# Nanobody substitutions against a Clostridium acyl carrier protein

The target was an acyl carrier protein from Clostridium, one of a family of small proteins that shuttle acyl chains between enzymes.

Target sequence: MNINEYNRFIKIIKEKLPPNFNNLEIKKYFTLSEDLMINSILFYSLLIDIEKNFNITFENVTMDADEYRTVGDLAQYITQLLEEEKSGVK

Starting nanobody (VHH, 117 residues): QVQLVESGGGLVQPGGSLRLSCAASRSISGMDRVGWYRQAPGKERESVASHLSGDRTYYADSVKGRFTISRDNAKNTVYLQMNSLKPEDTAVYYCTTYIASLKSESWGQGTQVTVSS

This is the structural model for those sequences.
């Protein structure tokens, strides 16, 4: 994921956060649920927003916060999907 | 704004079946997600089933193989068929929708499902 893609990803996350988080520098080790307070409801809408922005599809299954614990975990999965689309691998 | 009205809840014996319905006030064909959440007493809401664009469906592991989400776009109605019901399925069931272009989530008021002998 290049810097422009990463900045877009962070912006989508920030849109789900309360306004008092606007100045927070989001670290890759932050947990979505505990550090960012993204519950299962927000997590689902976050994933949909990412799909639309990056024109990717999350193929596996339960869109649950427990499967993508940290910002870095989610970023890595998005990077994998973007590389698969770029290479044409199925 | 989407108004959602759930129905079909009730009291049922273990092993029984119920079908929940959710009537939407506008077309569901344009929604990015329609789905069902549940909340048992003293627990957080959890996702039960979702129907996404492209005919993708997702289920919680605890209900996989027993519950089926479907929709009828002509009737603007989402269904949850619940088979082989267990006491652990006792909860208030909520219908939900999401429209990403509007950043809009909508929820019904819920319908009680009670599985007890």
């Amino acid at each position: 994921m290049n810097i422009n893609e990463y900045n877009r990803f962070i912006k989508i996350i920030k849109e789900k956060l309360p306004p008092n988080f606007n100045n927070l520098e989001i670290k890759k080790y932050f947990t979505l649920s505990e550090d960012l307070m993204i519950n299962s409801i927000l997590f689902y809408s976050l994933l949909i927003d990412i799909e639309k922005n990056f024109n990717i599809t999350f193929e596996n299954v339960t869109m649950d916060a427990d499967e993508y614990r940290t910002v870095g975990d989610l970023a890595q999965y998005i990077t994998q999907l973007l590389e698969e689309e770029k290479s044409g691998v199925k | 704004q989407v108004q959602l009205v759930e129905s079909g809840g009730g009291l049922v014996q273990p092993g029984g079946s119920l079908r929940l319905s959710c009537a939407a006030s506008r077309s569901i064909s344009g929604m990015d997600r329609v789905g069902w959440y549940r909340q048992a007493p003293g627990k957080e809401r959890e996702s039960v089933a979702s129907h996404l664009s492209g005919d993708r469906t997702y289920y919680a592991d605890s209900v996989k193989g027993r519950f089926t989400i479907s929709r009828d776009n002509a009737k603007n109605t989402v269904y949850l068929q619940m088979n082989s019901l267990k006491p652990e399925d006792t909860a208030v069931y909520y219908c939900t929708t999401y429209i990403a272009s509007l950043k809009s989530e909508s929820w019904g008021q819920g319908t009680q499902v009670t599985v007890s002998s």

The target site comprised helical residues K16, S40, I41, Y44, S45, I48, D49, E51 and K52, with loop residues T57, F58, E59, V61 and T62. Numbering is sequential along each chain and follows no antibody scheme. All structures and effects on binding described here were computed, not measured in a laboratory.

## Trial 1: R33F

With R33F in CDR1, the binder was predicted to bind far better than the starting design, which had no reliable placement on the target. F33 settled against target I41, Y44 and I48, a nonpolar patch that probably suited a phenyl ring better than a charged arginine. The substitution was carried forward.

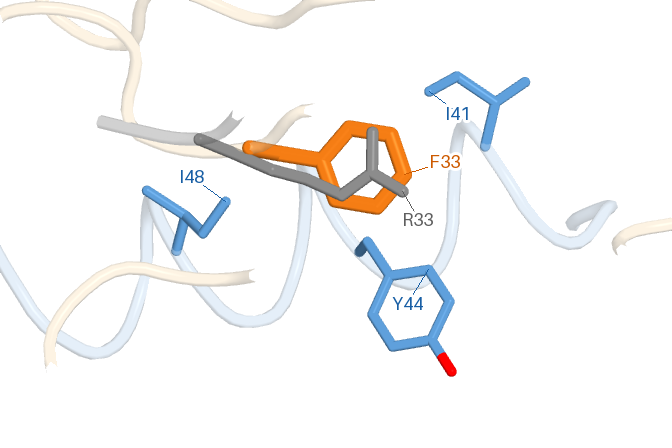
R33F beside target I41, Y44 and I48, with the old side chain gray, the new one orange and target residues blue. Only one of the repeated predictions is pictured each time, with dashes for its possible hydrogen bonds; the discussion ignores those that don't recur across predictions.

## Trial 2: F33M, T96S and Y98I

Carrying F33M, T96S and Y98I, the binder fell far below the best design so far in predicted binding and lost its defined pose. Previously, F33 had covered the nonpolar patch, while in CDR3, T96 had grazed target I41 and Y98 had hydrogen-bonded to target K16 and D49. Removing two contacting rings was the likely cost.

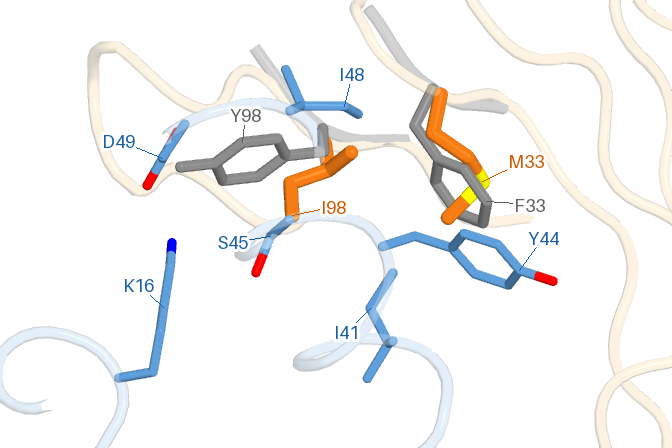
Y98I and F33M overlaid on the earlier pose, near target K16, I41, Y44 and D49.

## Trial 3: L52S, R56F and Y98E

L52S, R56F and Y98E were evaluated together, and modelled binding was far weaker, with no dependable pose. In CDR2, L52 had rested on target Y44 and I48, and R56 had formed a salt bridge with target E51. Serine offered less nonpolar surface, phenylalanine had no charge, and glutamate replacing Y98 risked repelling target D49. Any of these could have contributed.

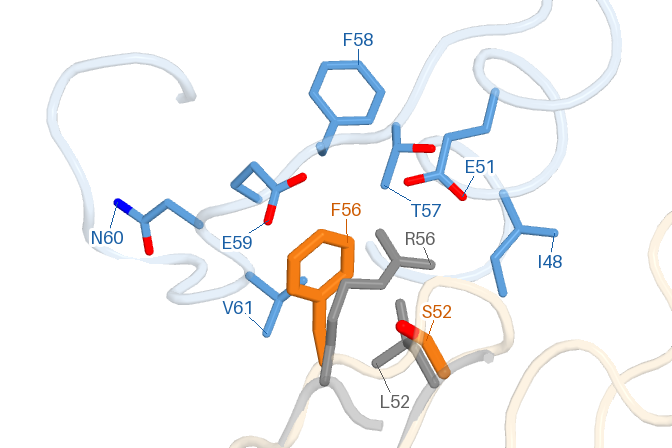
R56F and L52S overlaid on the earlier pose, near target I48, E51, F58 and V61.

## Trial 4: S104R

With S104R in CDR3, the binder was expected to bind worse. Neither serine nor arginine made lasting contact with the target, so the contacts did not explain the decline.

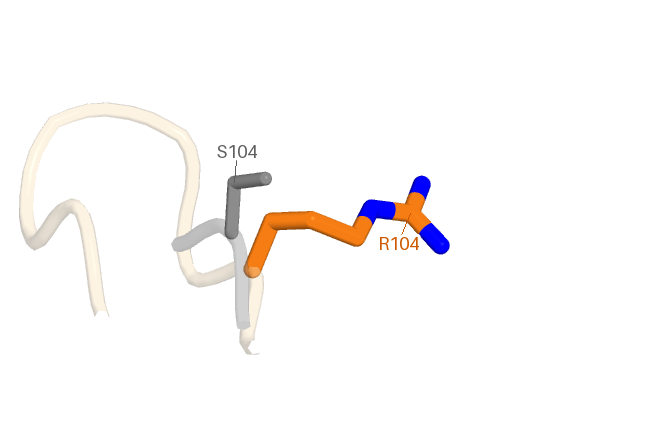
S104R, with no target residue close enough to be drawn.

## Trial 5: L52Y, Y58I and K103N

Carrying L52Y, Y58I and K103N, the binder was greatly impaired in predicted binding and could not be placed reliably. Y58 in CDR2 had leaned on target T62, and K103 in CDR3 had formed salt bridges with target E15 and D49. Tyrosine may have been too bulky for L52's place beside target Y44 and I48, but the effects were not separated.

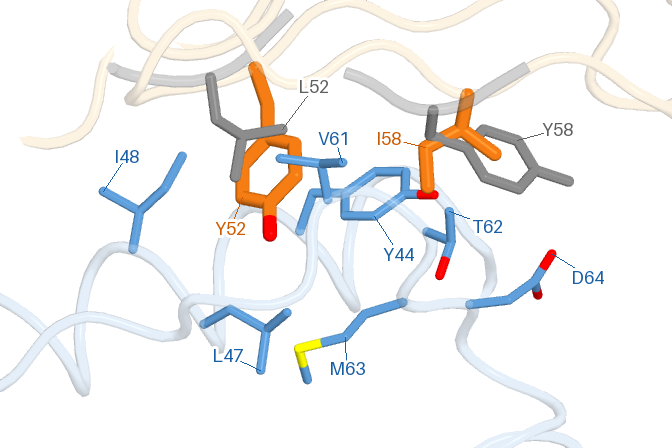
L52Y and Y58I near target Y44, I48, V61 and T62.

## Trial 6: L52T, A100W and E105F

Evaluation of L52T, A100W and E105F predicted much weaker binding, without a settled pose. In CDR3, A100 had sat against target K52, and E105 against target I41. Two large rings may have crowded these spots, while threonine offered less of the nonpolar reach of binder L52.

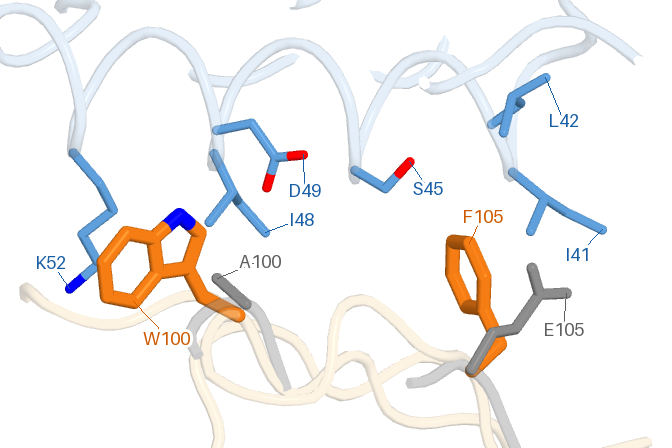
A100W and E105F near target I41, S45, I48 and K52.

## Trial 7: D32E, Y98F and A100Y

With D32E, Y98F and A100Y in place, modelled binding was far worse and the pose became uncertain. D32 in CDR1 had contacted target I48 and formed a salt bridge with target K52. Glutamate kept that charge on a longer chain, phenylalanine lacked Y98's hydrogen-bonding hydroxyl, and tyrosine greatly enlarged A100. Each could have disturbed the fit.

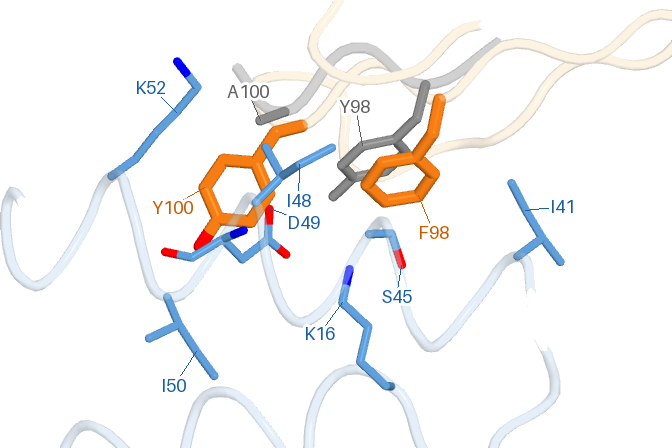
Y98F and A100Y overlaid on the earlier pose, near target K16, I48, D49 and K52.

## Trial 8: D32N

Carrying D32N alone, the binder was predicted to be severely impaired, and no credible pose remained. Asparagine is close to aspartate in size but neutral, which suggested that the salt bridge to target K52 mattered and that shape alone could not replace it.

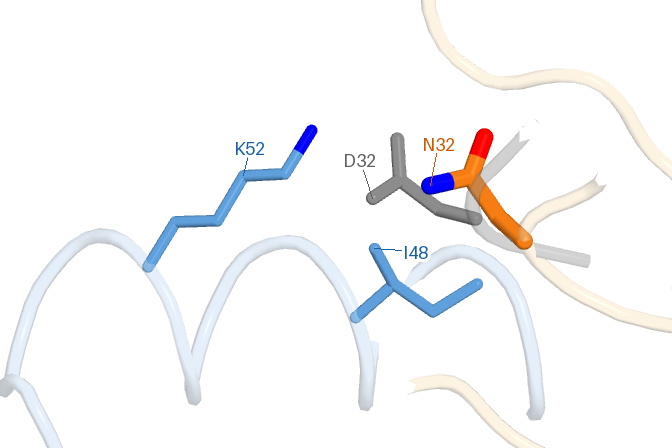
D32N beside target I48 and K52.

## Trial 9: G30S, K103N and E105V

G30S, K103N and E105V were evaluated together, and computed binding was stronger than for the best design so far. Binder position 30, in CDR1, made no steady contact before or after. N103 gave up the salt bridges to target E15 and D49 and only brushed target K16, while binder F33 lost contact with target I48.

V105 kept the contact with target I41, where a nonpolar valine plausibly fitted better than glutamate, although no substitution could be credited individually. All three were carried forward.

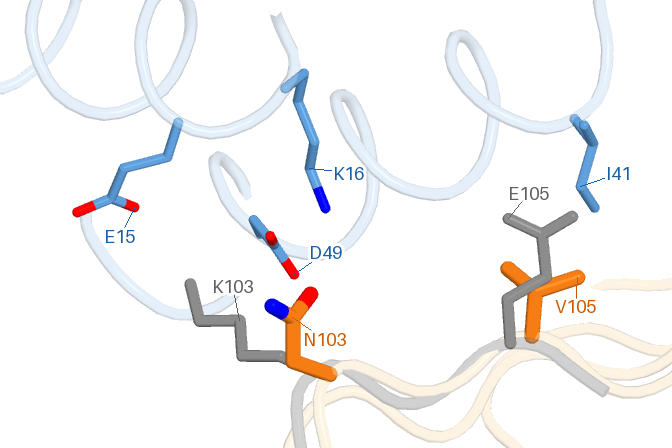
K103N and E105V near target E15, K16, I41 and D49.

## Trial 10: S50M

With S50M in CDR2, the binder was predicted to bind better. Both side chains lay against target Y44, but the longer, sulfur-containing methionine probably complemented the aromatic ring more fully than a small polar serine. Binder F33 also gained contact with target S45. S50M was carried forward.

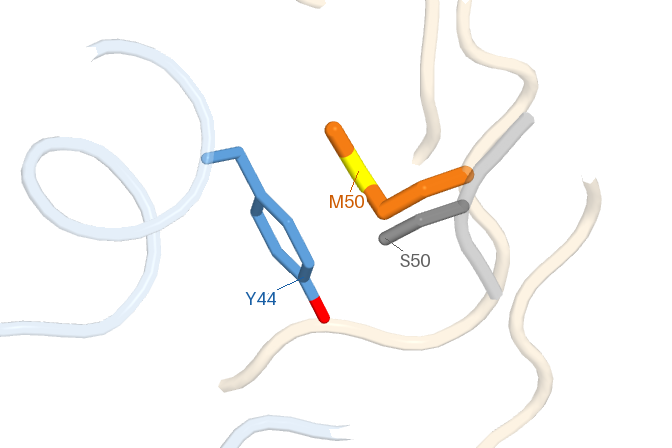
S50M beside target Y44.

## Trial 11: D32Y, L52I and A100S

Carrying D32Y, L52I and A100S, the binder fell far behind in modelled binding and had no clear placement. D32Y removed the charge paired with target K52, as D32N had, and A100S added polarity beside the same lysine. L52I moved the branch point of a side chain that by then rested on target Y44 and V61.

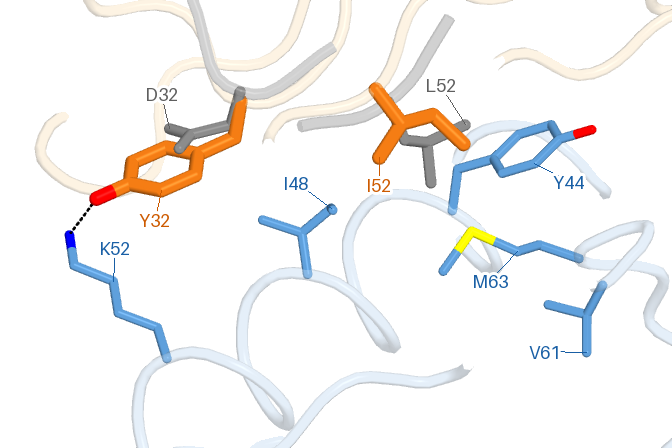
L52I and D32Y near target Y44, I48, K52 and V61.

## Trial 12: F33R, M50L and S53R

Evaluation of F33R, M50L and S53R predicted far weaker binding, with the pose unresolved. Restoring the starting arginine removed the ring lying on target I41, Y44 and S45, a likely cause given trial 1. However, M50L also reshaped a partner of target Y44, and S53R added bulk and charge where CDR2 had only skimmed target I48 and E51.

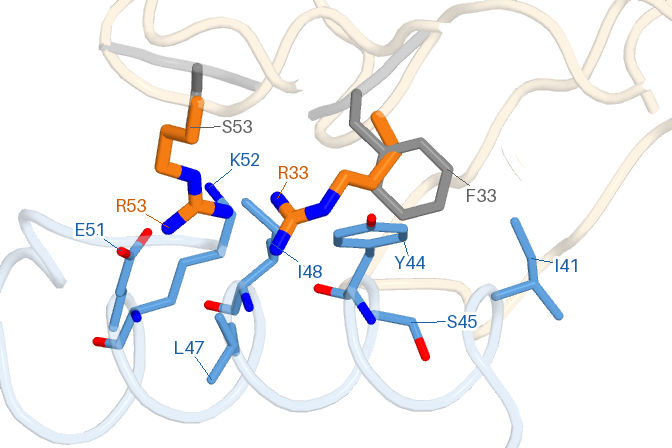
F33R and S53R overlaid on the earlier pose, near target I41, Y44, I48 and E51.

## Trial 13: F33A

With F33A in place, the binder was expected to bind worse. Alanine only grazed target I41 and I48. Binder T96 and Y98 gained packing against target I41, while framework Y37 lost it, and binder R56 and Y58 parted from target T57 and Y44, respectively. The interface apparently adjusted without making up for the missing ring.

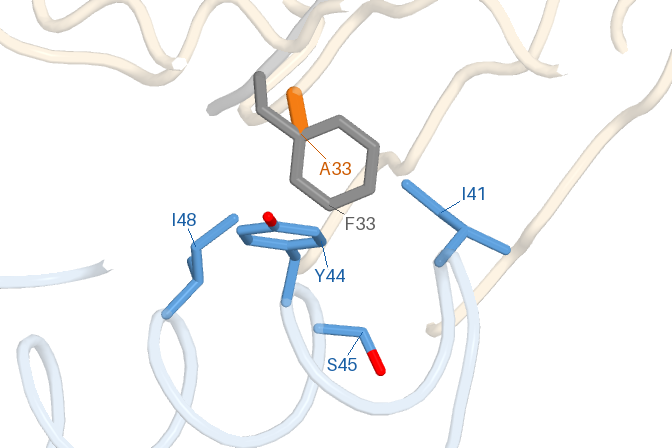
F33A beside target I41, Y44, S45 and I48.

## Trial 14: F33L, S53E and Y58W

Carrying F33L, S53E and Y58W, the binder was impaired in predicted binding. L33 still covered target I41 and Y44, exchanging S45 for I48, and E53 scarcely reached target K52. W58 kept target Y44 and T62 and added V61. Elsewhere, binder D32 gained packing against target K52, but binder L52 lost target Y44. These mixed changes identified no single cause.

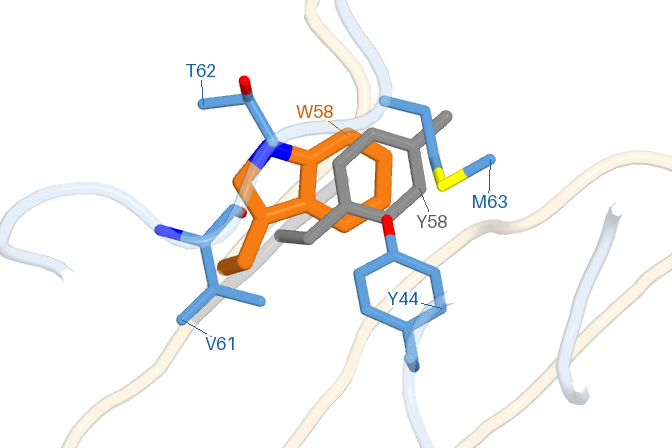
Y58W beside target Y44, V61, T62 and M63.

## Trial 15: L52G

L52G was evaluated alone, and computed binding was far weaker. Leucine had spanned target Y44 in the helix and V61 in the loop, whereas glycine held no steady contact. Binder Y58 gained target M63, and binder R56 lost target T57. Lost nonpolar packing, perhaps with a more flexible CDR2, was the likely explanation.

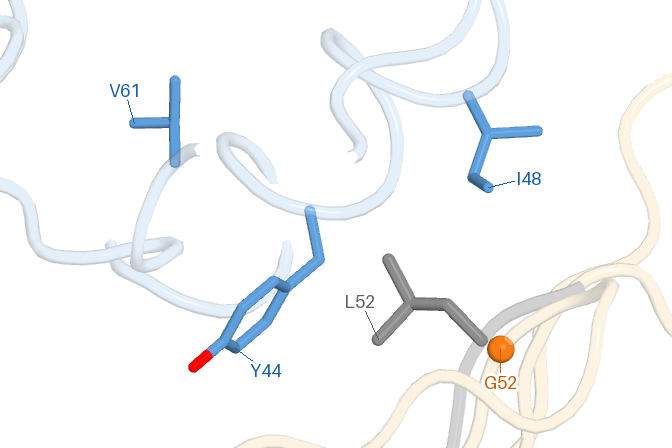
L52G near target Y44, I48 and V61.

## Trial 16: F33Y

With F33Y in place, the binder was predicted to bind far worse. Tyrosine retained the contacts with target I41, Y44 and S45 and even added a hydrogen bond to the I41 backbone, so the contacts did not explain the loss. Burying the hydroxyl in a tight, largely nonpolar space may have cost more than the bond returned.

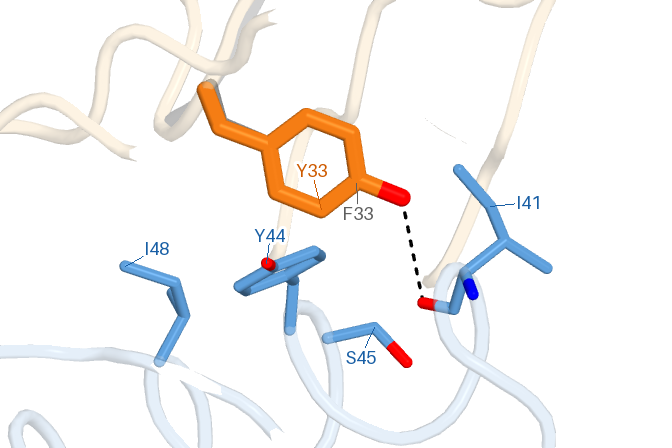
F33Y beside target I41, Y44, S45 and I48.

## Trial 17: R56Q, Y98A and A100Q

Carrying R56Q, Y98A and A100Q, the binder suffered a large drop in modelled binding and lacked a trustworthy pose. Q56 had no charge to pair with target E51, and Q100 added bulk where alanine had met target K52. A98 lacked both the hydroxyl that had bonded to target K16 and D49 and the ring that had covered target S45 and I48.

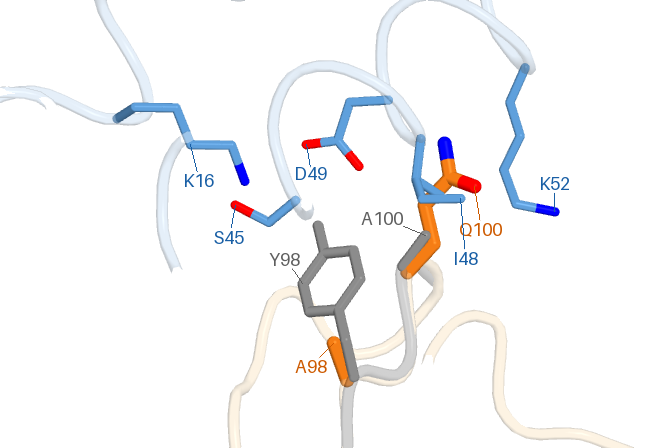
A100Q and Y98A overlaid on the earlier pose, near target K16, S45, I48, D49 and K52.

## Trial 18: D32G, Y98W and N103L

Evaluation of D32G, Y98W and N103L predicted much weaker binding, and no stable placement emerged. D32G removed the partner of target K52, while Y98W exchanged the phenol for a larger indole. N103 had by then formed a hydrogen bond to target K16, which a leucine side chain could not supply. These polar losses probably compounded one another.

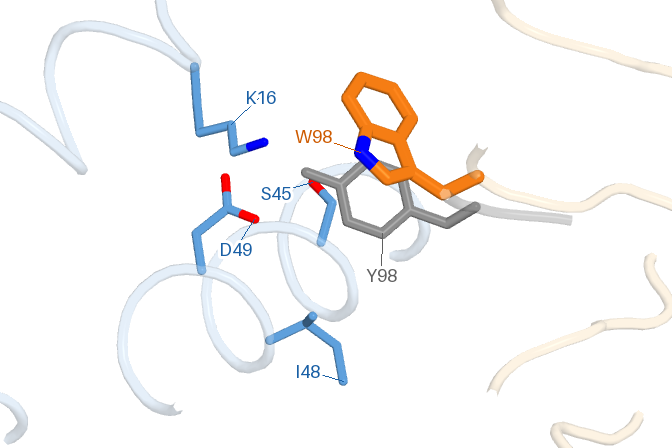
Y98W overlaid on the earlier pose, near target K16, S45, I48 and D49.

## Trial 19: R56L

With R56L in place, the binder was expected to bind worse. Leucine kept contact with target V61 but lost the salt bridge to target E51, the packing against T57 and the hydrogen bond to the F58 backbone. Binder S53 gained a hydrogen bond to target E51, and binder D32 gained packing against target K52, apparently too little to compensate.

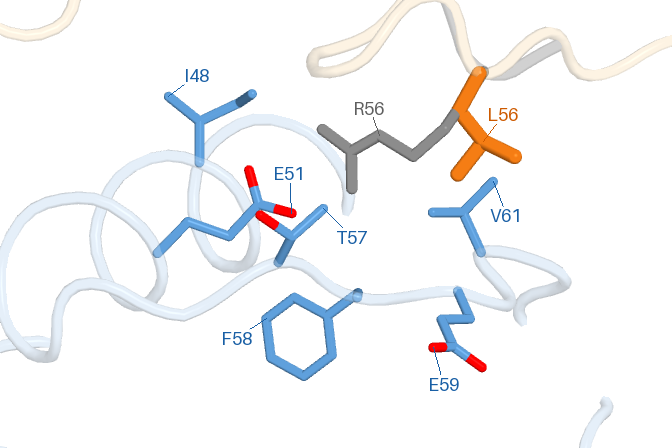
R56L near target E51, T57, F58 and V61.

## The resulting design

The best design overall came from trial 10 and carried G30S, R33F, S50M, K103N and E105V. It was predicted to bind far better than the start, although confidence in its modelled interface was only moderate.

Final sequence: QVQLVESGGGLVQPGGSLRLSCAASRSISSMDFVGWYRQAPGKERESVAMHLSGDRTYYADSVKGRFTISRDNAKNTVYLQMNSLKPEDTAVYYCTTYIASLNSVSWGQGTQVTVSS

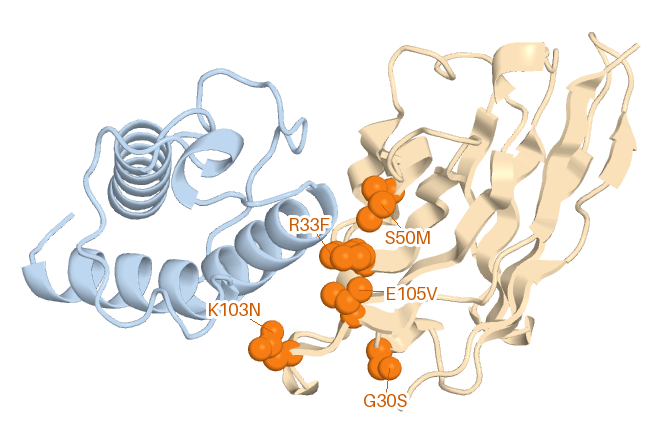
The whole final complex, with the target pale blue, the binder pale orange and side chains that differ from the start as orange spheres.

## What this target wants from a binder

The predictions favored nonpolar cover over target I41, Y44 and V61. Phenylalanine was the best residue tried at binder position 33, with methionine at 50 against target Y44 and leucine at 52 linking Y44 to V61. Binder Y58 lay on target Y44 and T62. Binder V105 and framework Y37 and W107 surrounded target I41, with Y37 also hydrogen-bonding to its backbone and to target S40.

Around that core, the predictions favored complementary charges: aspartate at binder position 32 for target K52, and arginine at 56 for target E51 and the adjoining loop. Binder Y98 and N103 supplied hydrogen bonds to target K16, with Y98 also reaching D49, and the small A100 sat against target K52. These three positions changed only alongside others, so their individual needs remained less certain.

The predictions argued against neutralizing D32, stripping the side chain from L52, replacing R56 with leucine, placing arginine at 104, or using arginine, alanine or tyrosine at 33. An added hydrogen bond did not guarantee better predicted binding, and the salt bridges of binder K103 were dispensable in at least one combination.